Interviewer: What surface does this minibinder cover on its target, an ArsR family transcriptional regulator from a Nitrososphaeria archaeon?

The target sequence is: MEGWAIRRDLVLVALLEGPKTLSELSRVTGLSRSELEATLLSLKVAGLVLEQEARGLIRRKTVYSLTEQGRKEAKEARSRIERIAQEVTQKVEQGDDEGLEELLTAYALFLPLLMHLHLLDVALLQQLGDINDWAPEGEESGDELEDTWI

The binder starts as: SEAEEIREEVEAALRLLREIRASRMRPFGIIRRVIIREGRELGYSPARIEHLLSPLAALRRRFLRKHREVRRKVLRRLQ

Structure prediction before any mutation:
Amino acid sequence: MEGWAIRRDLVLVALLEGPKTLSELSRVTGLSRSELEATLLSLKVAGLVLEQEARGLIRRKTVYSLTEQGRKEAKEARSRIERIAQEVTQKVEQGDDEGLEELLTAYALFLPLLMHLHLLDVALLQQLGDINDWAPEGEESGDELEDTWI
Amino acid sequence: SEAEEIREEVEAALRLLREIRASRMRPFGIIRRVIIREGRELGYSPARIEHLLSPLAALRRRFLRKHREVRRKVLRRLQ
């Protein structure tokens, strides 16, 4: 997938949640400000994004939002991103570690947005549900100790 | 007896919980490794890579917390 196509999809899907500032877009997409400025310019020229001023109490701020055509294309981009998350889930369920690494490497630029949208949560948490349904409802856990990464 | 059956079911559930924990730690490690490697290849600063890792670390903590919760519920069947 071409790098410009990836950045386009990341920005469109991030804006599907609503208008965002450049700083908010950088946090959600993982893209640098220069990458975002170039991408947003291209999207504005294509008629998919609008630049607006939102008035705060003291300061004006620039926000970006989707046009009607931009929303249509953002929904298609969201579907592509959801399919990537489904492929990740399949590799995790299969225990295919090599395939998982290859897939994630091919789509590494999508990882910040996948995490933001909680699209990997199901893949990584779901297997506990079957055992949880067997056990009776109990007290809320108070154990919050963090394990060390190796 | 019913008590022996419950004990056997609890022991089977605890074995399955250990297997699930072990199998899920590998995907977390793989995702972490990819973020670090690809972030470095893209020229990201160490601080930016750490920021990208933060949601993954939070998700891993949620998994481990949930695992402990489920394990505690399973053990209560022996009461």
């Amino acid at each position: 997938m071409e790098g410009w196509a990836i950045r386009r999809d990341l920005v469109l899907v991030a804006l599907l949640e609503g208008p965002k500032t450049l700083s908010e877009l950088s946090r959600v997409t993982g893209l640098s400000r220069s990458e975002l400025e170039a991408t947003l310019l291209s999207l504005k020229v294509a008629g998919l994004v609008l630049e607006q001023e939102a008035r705060g109490l003291i300061r004006r701020k620039t926000v970006y939002s989707l046009t009607e055509q931009g929303r249509k294309e953002a929904k298609e981009a969201r579907s592509r991103i959801e399919r990537i998350a489904q492929e990740v889930t399949q590799k995790v369920e299969q225990g295919d570690d090599e395939g998982l690494e290859e897939l994630l490497t091919a789509y590494a630029l999508f990882l910040p947005l996948l995490m933001h949208l909680h699209l990997l949560d199901v893949a990584l948490l779901q297997q506990l549900g079957d055992i949880n349904d067997w056990a009776p409802e109990g007290e809320e856990s108070g154990d919050e100790l963090e394990d060390t990464w190796i | 007896s019913e008590a022996e059956e419950i004990r056997e079911e609890v022991e089977a559930a605890l074995r399955l919980l250990r297997e699930i924990r072990a199998s899920r730690m590998r995907p977390f490690g793989i995702i972490r490794r990819v973020i670090i490697r690809e972030g470095r290849e893209l020229g990201y600063s160490p601080a930016r890579i750490e920021h990208l890792l933060s949601p993954l670390a939070a998700l891993r903590r949620r998994f481990l917390r949930k695992h402990r919760e489920v394990r505690r519920k399973v053990l209560r069947r022996l009461q």

Designer: Its two helices cover a largely helical, hydrophobic surface running from L100 and L104 through M115, L124 and L128 to I131 and W134, with acidic D97, E101 and D121 alongside. The binder has 79 residues, so higher numbers always belong to the target, and I flag lower ones that do. None of these binders has been made or assayed; all structures and binding effects are predictions.

Interviewer: What does R48->Y do?

Designer: R48, in helix 2, hydrogen-bonds to the backbone of target G30. With tyrosine, predicted affinity rises, and this mutant becomes the incumbent, the design to beat. The binder shifts, and Y48 lies against target R27 and G30, hydrogen-bonding to both backbones. The ring probably adds packing while removing a positive charge near the target's arginine.

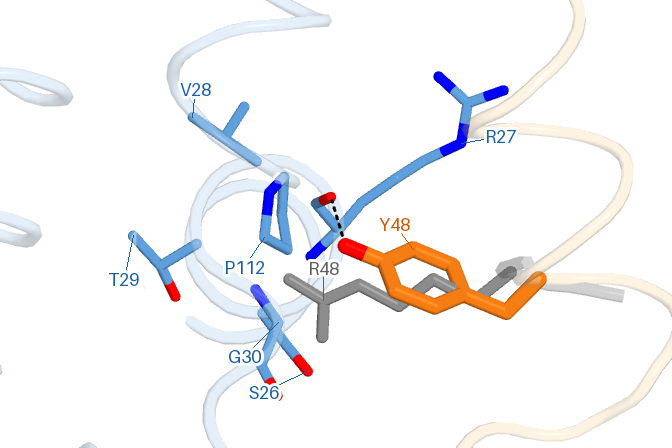
R48->Y near target R27, G30 and P112, with the old side chain gray, the new one orange and target residues blue. Here and below, any dashes link polar atoms that lie close in one sampled model; the discussion ignores those that don't recur across predictions.

Interviewer: And R62->K, L64->D and R71->K together?

Designer: In helix 2, R62 touches L128, L64 has no lasting partner, and R71 meets P136, E137 and G138. Predicted affinity is about unchanged, so the incumbent stays. K62 still reaches L128, while D64 and K71 make no steady contact, suggesting that R71's contacts are dispensable.

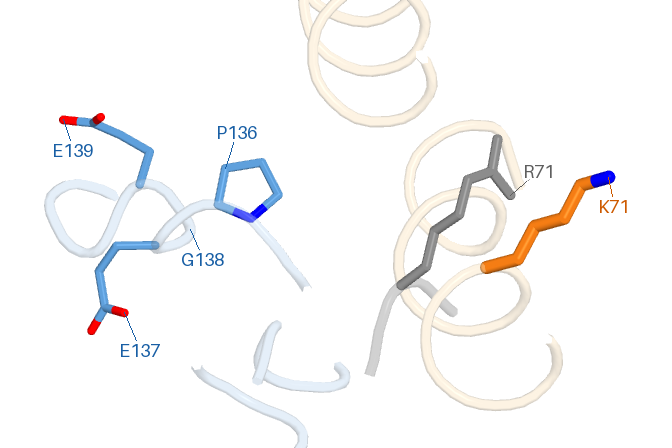
R71->K beside target P136, E137 and G138.

Interviewer: What about L52->H, L56->Q and R72->E?

Designer: Along helix 2, L52 rests on P112, L56 meets W149, and R72 grazes P136. This is a far poorer predicted binder. In a shifted pose, H52 touches P112 and M115, Q56 meets L124, and E72 is free. Polar groups against hydrophobic surface are a likely cost, though no mutation is isolated.

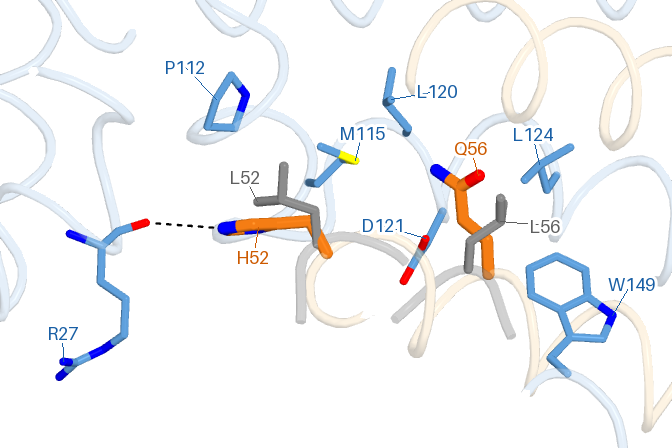
L56->Q and L52->H with target P112, M115, L124 and W149.

Interviewer: How do R33->P, I49->G and R62->Y fare?

Designer: R33, in helix 1, forms a salt bridge with E101; in helix 2, I49 has no steady contact and R62 touches L128. Predicted affinity falls steeply, and the binder cannot be placed reliably. With no contacts to read, I can only suspect that proline and glycine destabilize the helices.

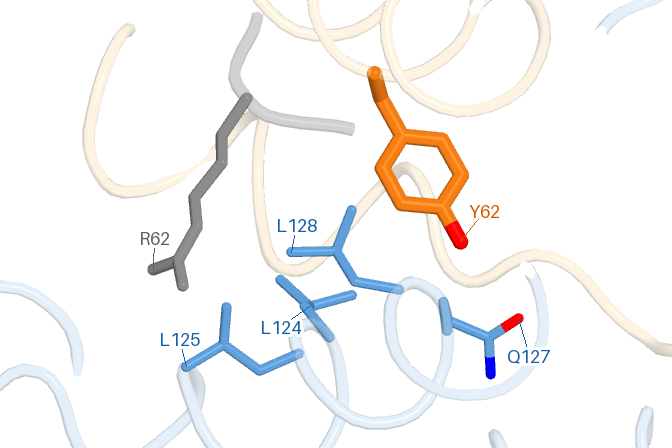
R62->Y overlaid on the incumbent's pose, near target L124, L125 and L128.

Interviewer: What happens with I30->F?

Designer: I30, in helix 1, sits against D97, L100 and E101. The mutant is a poorer predicted binder. F30 keeps the acidic neighbors but loses L100, so the ring seems to fit this hydrophobic spot less well than a branched side chain.

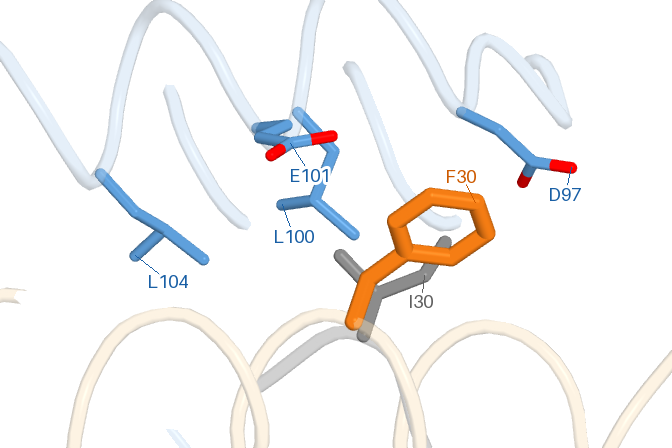
I30->F among target D97, L100, E101 and L104.

Interviewer: And P55->Q?

Designer: P55 lies within helix 2, touching M115 and H118. Predicted affinity rises, making this the incumbent. Q55 keeps M115, and the pose shifts so that binder E9 meets W134 while L16 and L17 meet I131, although some hydrogen bonds elsewhere go. Removing a proline may let the helix settle better, which could matter more than glutamine's own contact.

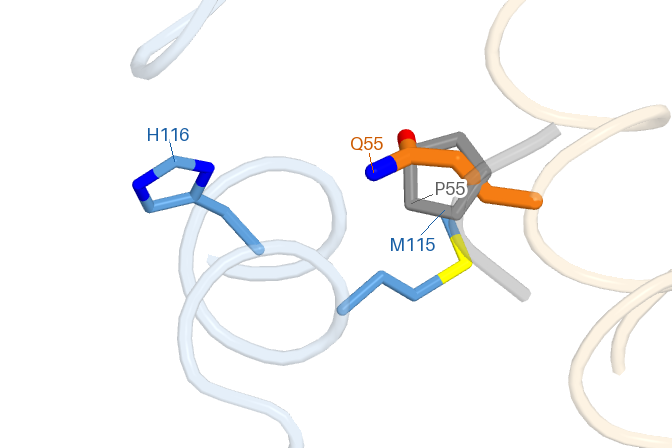
P55->Q beside target M115 and H116.

Interviewer: What comes of A13->L?

Designer: A13, in helix 1, touches W134. Predicted affinity holds level, and alanine stays. Leucine meets the same tryptophan, so its extra bulk finds no new partner.

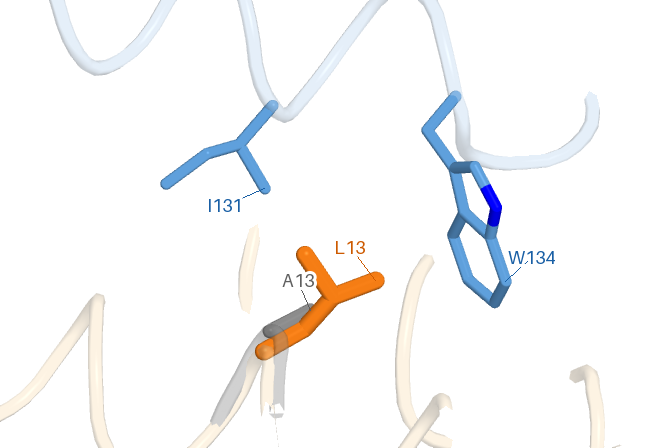
A13->L with target I131 and W134.

Interviewer: How about V10->S, R26->Y and L59->R?

Designer: In helix 1, V10 brushes W134 and R26 pairs with D97; in helix 2, L59 lies against L120, D121 and L124. Predicted affinity falls. S10 has no steady partner, Y26 moves to V92 and L124, and R59 gains a salt bridge with D121 and hydrogen bonds to H118 and the M115 backbone. These may not repay the loss of the D97 bridge and the leucine's packing.

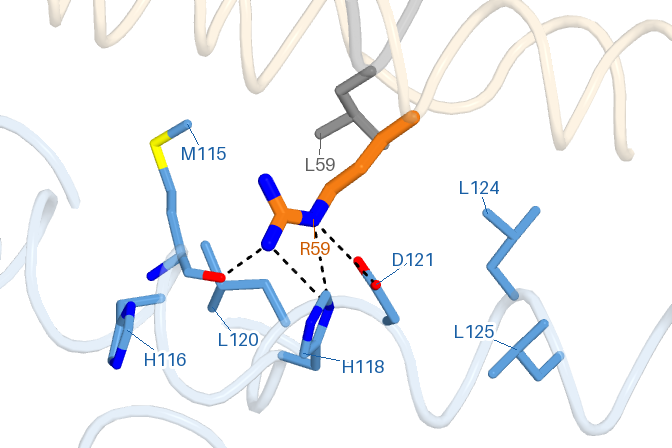
L59->R among target M115, H118, L120, D121 and L124.

Interviewer: What do E9->N, R24->N and V70->D give?

Designer: E9 touches W134. R24, also in helix 1, lies along V92 and L124, hydrogen-bonding to Q127 and the L124 backbone, while V70 in helix 2 contacts I131 and N132. The result is a poorer predicted binder. N9 loses contact, N24 touches only Q127, and D70 just grazes L128. Asparagine probably lacks arginine's reach, and aspartate may suit I131 poorly, but the effects cannot be separated.

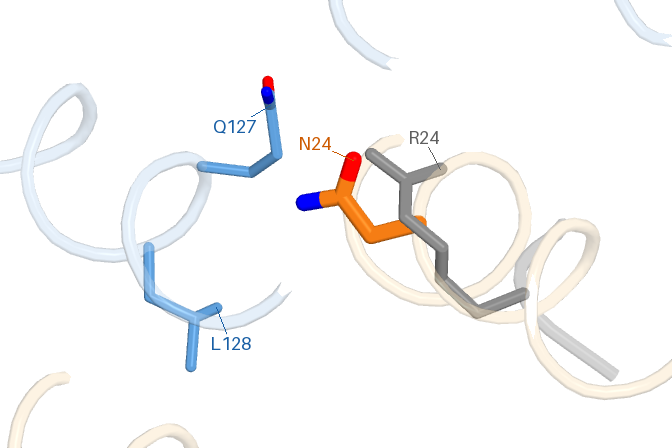
R24->N near target Q127 and L128.

Interviewer: And V34->R, L59->W and R62->L?

Designer: V34, in helix 1, rests on L104. L59 meets L120, D121 and L124, and R62 now hydrogen-bonds to H118 and pairs with D121. Predicted affinity falls sharply, and no trustworthy arrangement emerges. Charge against L104, crowding at position 59 and the lost salt bridge are all possible causes.

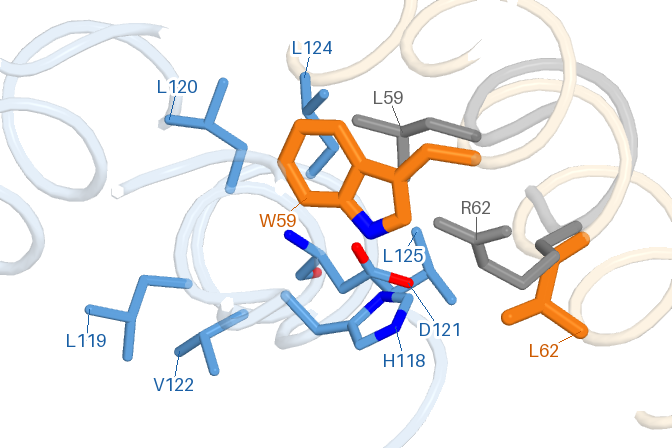
L59->W and R62->L overlaid on the incumbent's pose, near target H118, L120, D121 and L124.

Interviewer: What does L17->K do?

Designer: L17, in helix 1, leans on I131. Lysine makes a poorer predicted binder. K17 meets W134 instead, and as the binder shifts, E9 and A13 lose W134 and L16 loses I131. The leucine's hydrophobic contact seems to hold this end of the helix in register.

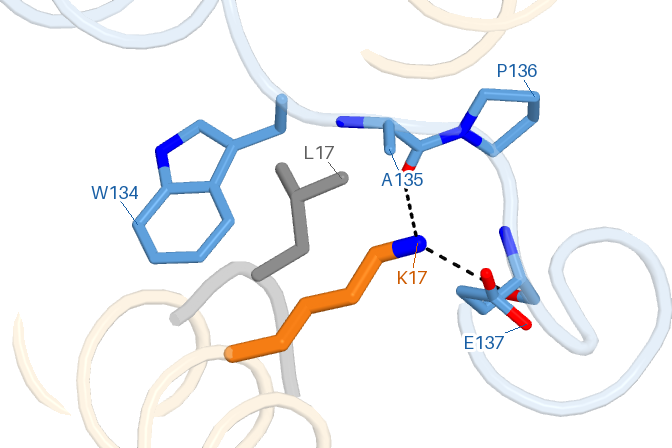
L17->K near target W134, A135 and P136.

Interviewer: And next door, L16->R?

Designer: L16 also touches I131. Predicted affinity hardly moves, and the incumbent stands. R16 keeps that contact, plausibly through the hydrocarbon part of its side chain.

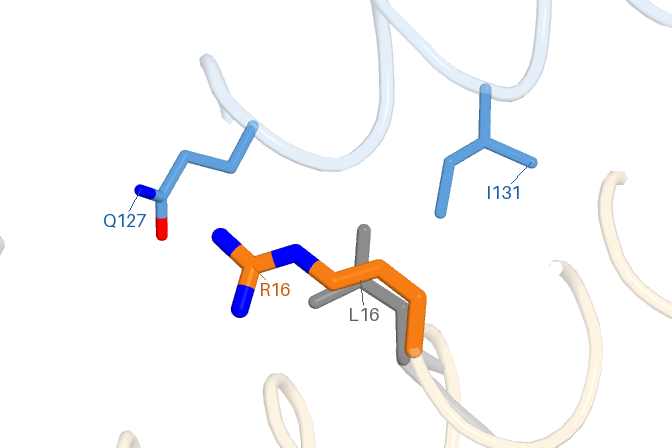
L16->R with target Q127 and I131.

Interviewer: What about H51->F?

Designer: H51, in helix 2, lies against target R27 and hydrogen-bonds to it. The mutant is a comparable predicted binder and is not kept. F51 retains the packing without the hydrogen bond, suggesting that this bond contributes little overall.

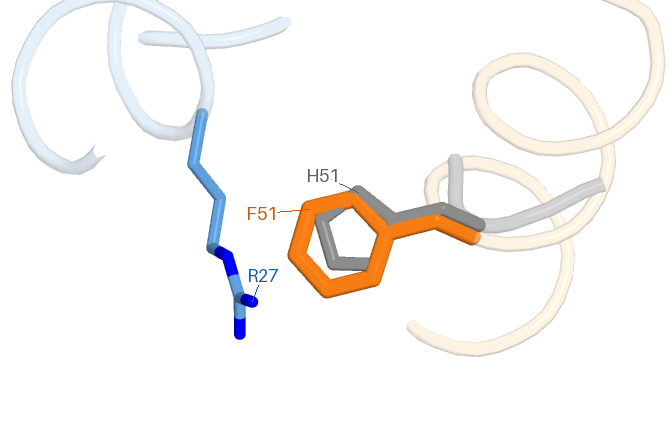
H51->F beside target R27.

Interviewer: How do E9->G, L16->E and P27->A turn out?

Designer: All are in helix 1, where E9 touches W134, L16 touches I131, and P27 sits against V92 and L100. This is a better predicted binder and becomes the incumbent. G9 only skims W134, E16 keeps I131, and A27 lightly brushes V92, L100 and L124. The contacts don't explain the gain. Replacing another helical proline may help, but no mutant tests that alone.

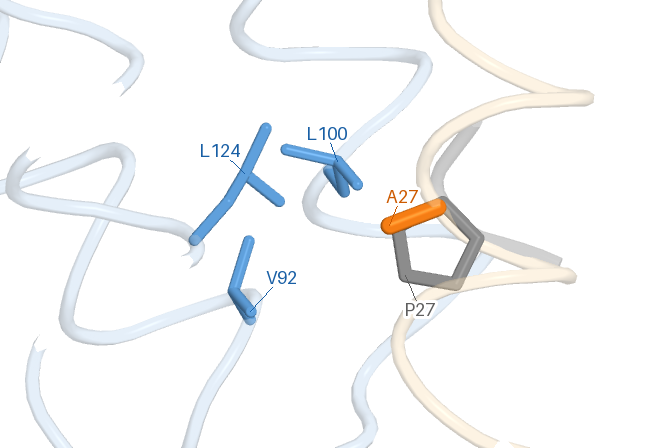
P27->A among target V92, L100 and L124.

Interviewer: What happens with V10->F?

Designer: V10 only grazes W134. Predicted affinity stays much the same, so valine remains. F10 makes fuller contact with the tryptophan, but extra packing at this edge apparently adds little.

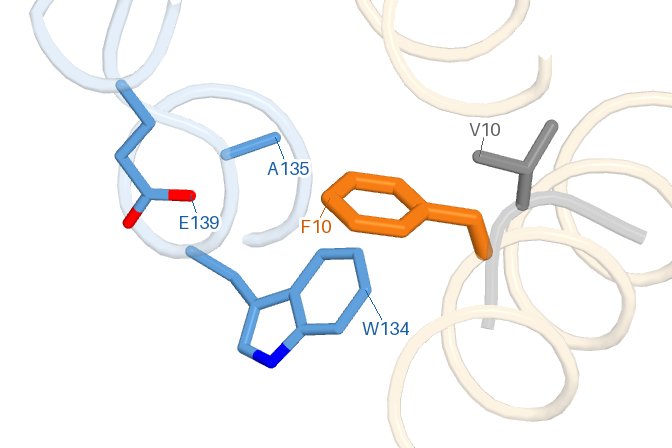
V10->F with target W134, A135 and E139.

Interviewer: And L59->Y, K66->M and V70->T?

Designer: Along helix 2, L59 meets L120, D121 and L124, K66 meets L128, and V70 meets I131 and N132. There is no clear change in predicted affinity, and the incumbent stays. Y59 touches M115, L120 and D121 and hydrogen-bonds to the M115 backbone, M66 moves to L125, and T70 keeps valine's partners while hydrogen-bonding to N132. So a ring can fit at 59, and threonine probably preserves valine's shape.

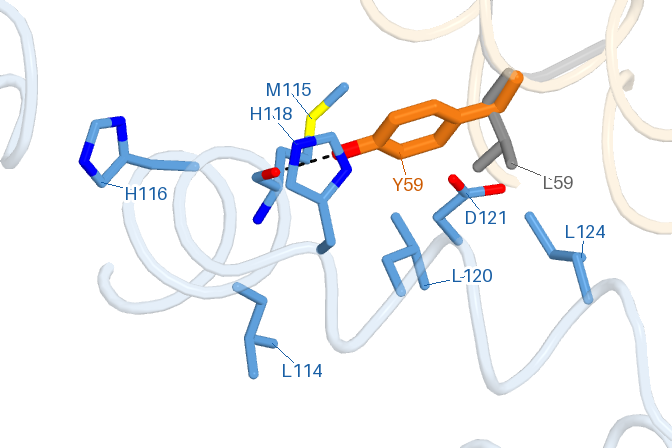
L59->Y among target M115, L120, D121 and L124.

Interviewer: What of R33->K, L42->F and R77->W?

Designer: In helix 1, R33 pairs with E101 and L42 covers A108 and L109; near the end of helix 2, R77 touches W134. The mutant is a similar predicted binder and is not carried forward. K33 and F42 keep the same partners, while W77 moves to A135, P136 and E140. Preserving charge at 33 and hydrophobicity at 42 probably limits the effect.

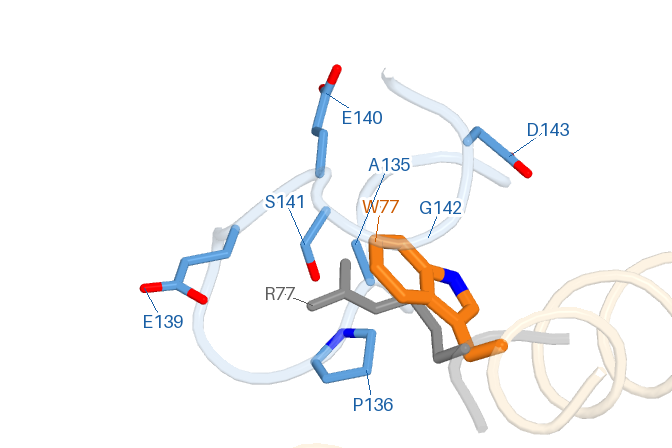
R77->W near target A135, P136 and E140.

Interviewer: How about L52->A, L59->E and F63->P?

Designer: In helix 2, L52 covers P112, L59 meets L120, D121 and L124, and F63 lies on L125 and L128. Predicted affinity falls a long way. In the shifted pose, A52 scarcely reaches M115, P63 scarcely reaches Q127, and E59 puts its negative charge near D121. Lost packing, repulsion and a helix-breaking proline could each contribute.

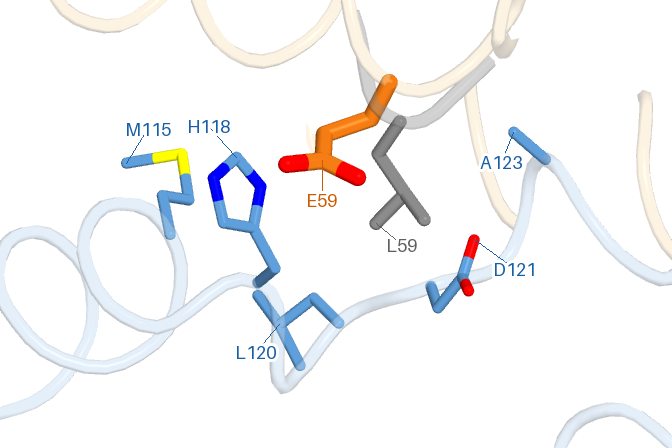
L59->E near target M115, H118, L120 and D121.

Interviewer: What does H51->F do in the present incumbent?

Designer: H51 still touches and hydrogen-bonds to target R27. Again predicted affinity is essentially level, and histidine stays. F51 rests against that arginine, so either ring seems to serve.

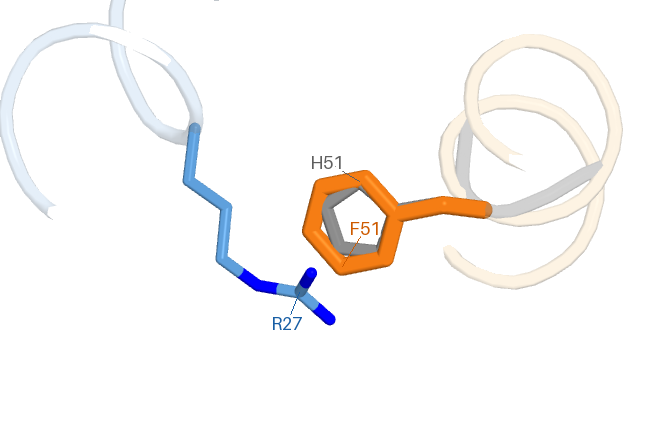
H51->F with target R27.

Interviewer: Which design comes out best overall?

Designer: The one carrying R48->Y, P55->Q, E9->G, L16->E and P27->A. It is a far better predicted binder than the start, with a confidently modelled interface.

Its sequence is: SEAEEIREGVEAALRELREIRASRMRAFGIIRRVIIREGRELGYSPAYIEHLLSQLAALRRRFLRKHREVRRKVLRRLQ

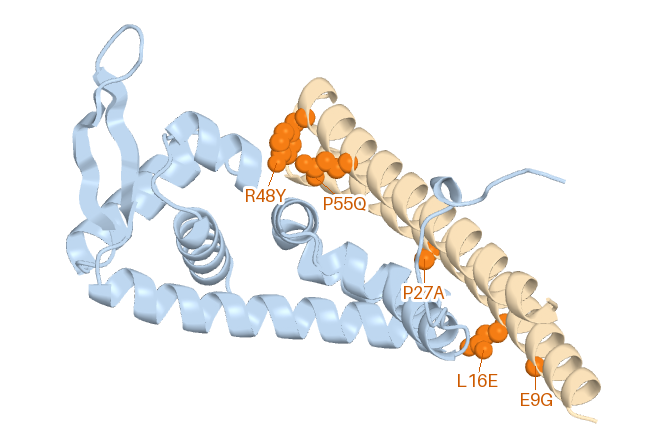
The whole final complex, with the target pale blue, the binder pale orange and side chains that differ from the start as orange spheres.

Interviewer: So what does this target want from a binder?

Designer: The predictions favor well-fitted hydrophobic side chains along both helices. Single mutations support leucine over lysine at 17 against I131, isoleucine over phenylalanine at 30 against L100, tyrosine at 48 against target R27 and G30, and glutamine over proline at 55. Combined mutations suggest, less firmly, keeping V34 on L104, L52 on P112, leucine at 56, F63 on L125 and L128, leucine or tyrosine at 59, and valine or threonine at 70.

Around that core, the favored designs have a long arginine at 24 reaching L124 and Q127, and positive side chains at 26, 33, 37 and 62 facing D97, E101 and D121. Positions 16 and 51 are tolerant, and more bulk against W134 brings no predicted gain. The predictions argue against new prolines within the helices, charge at 17, and probably charge at 34, 59 or 70, particularly an acid beside D121.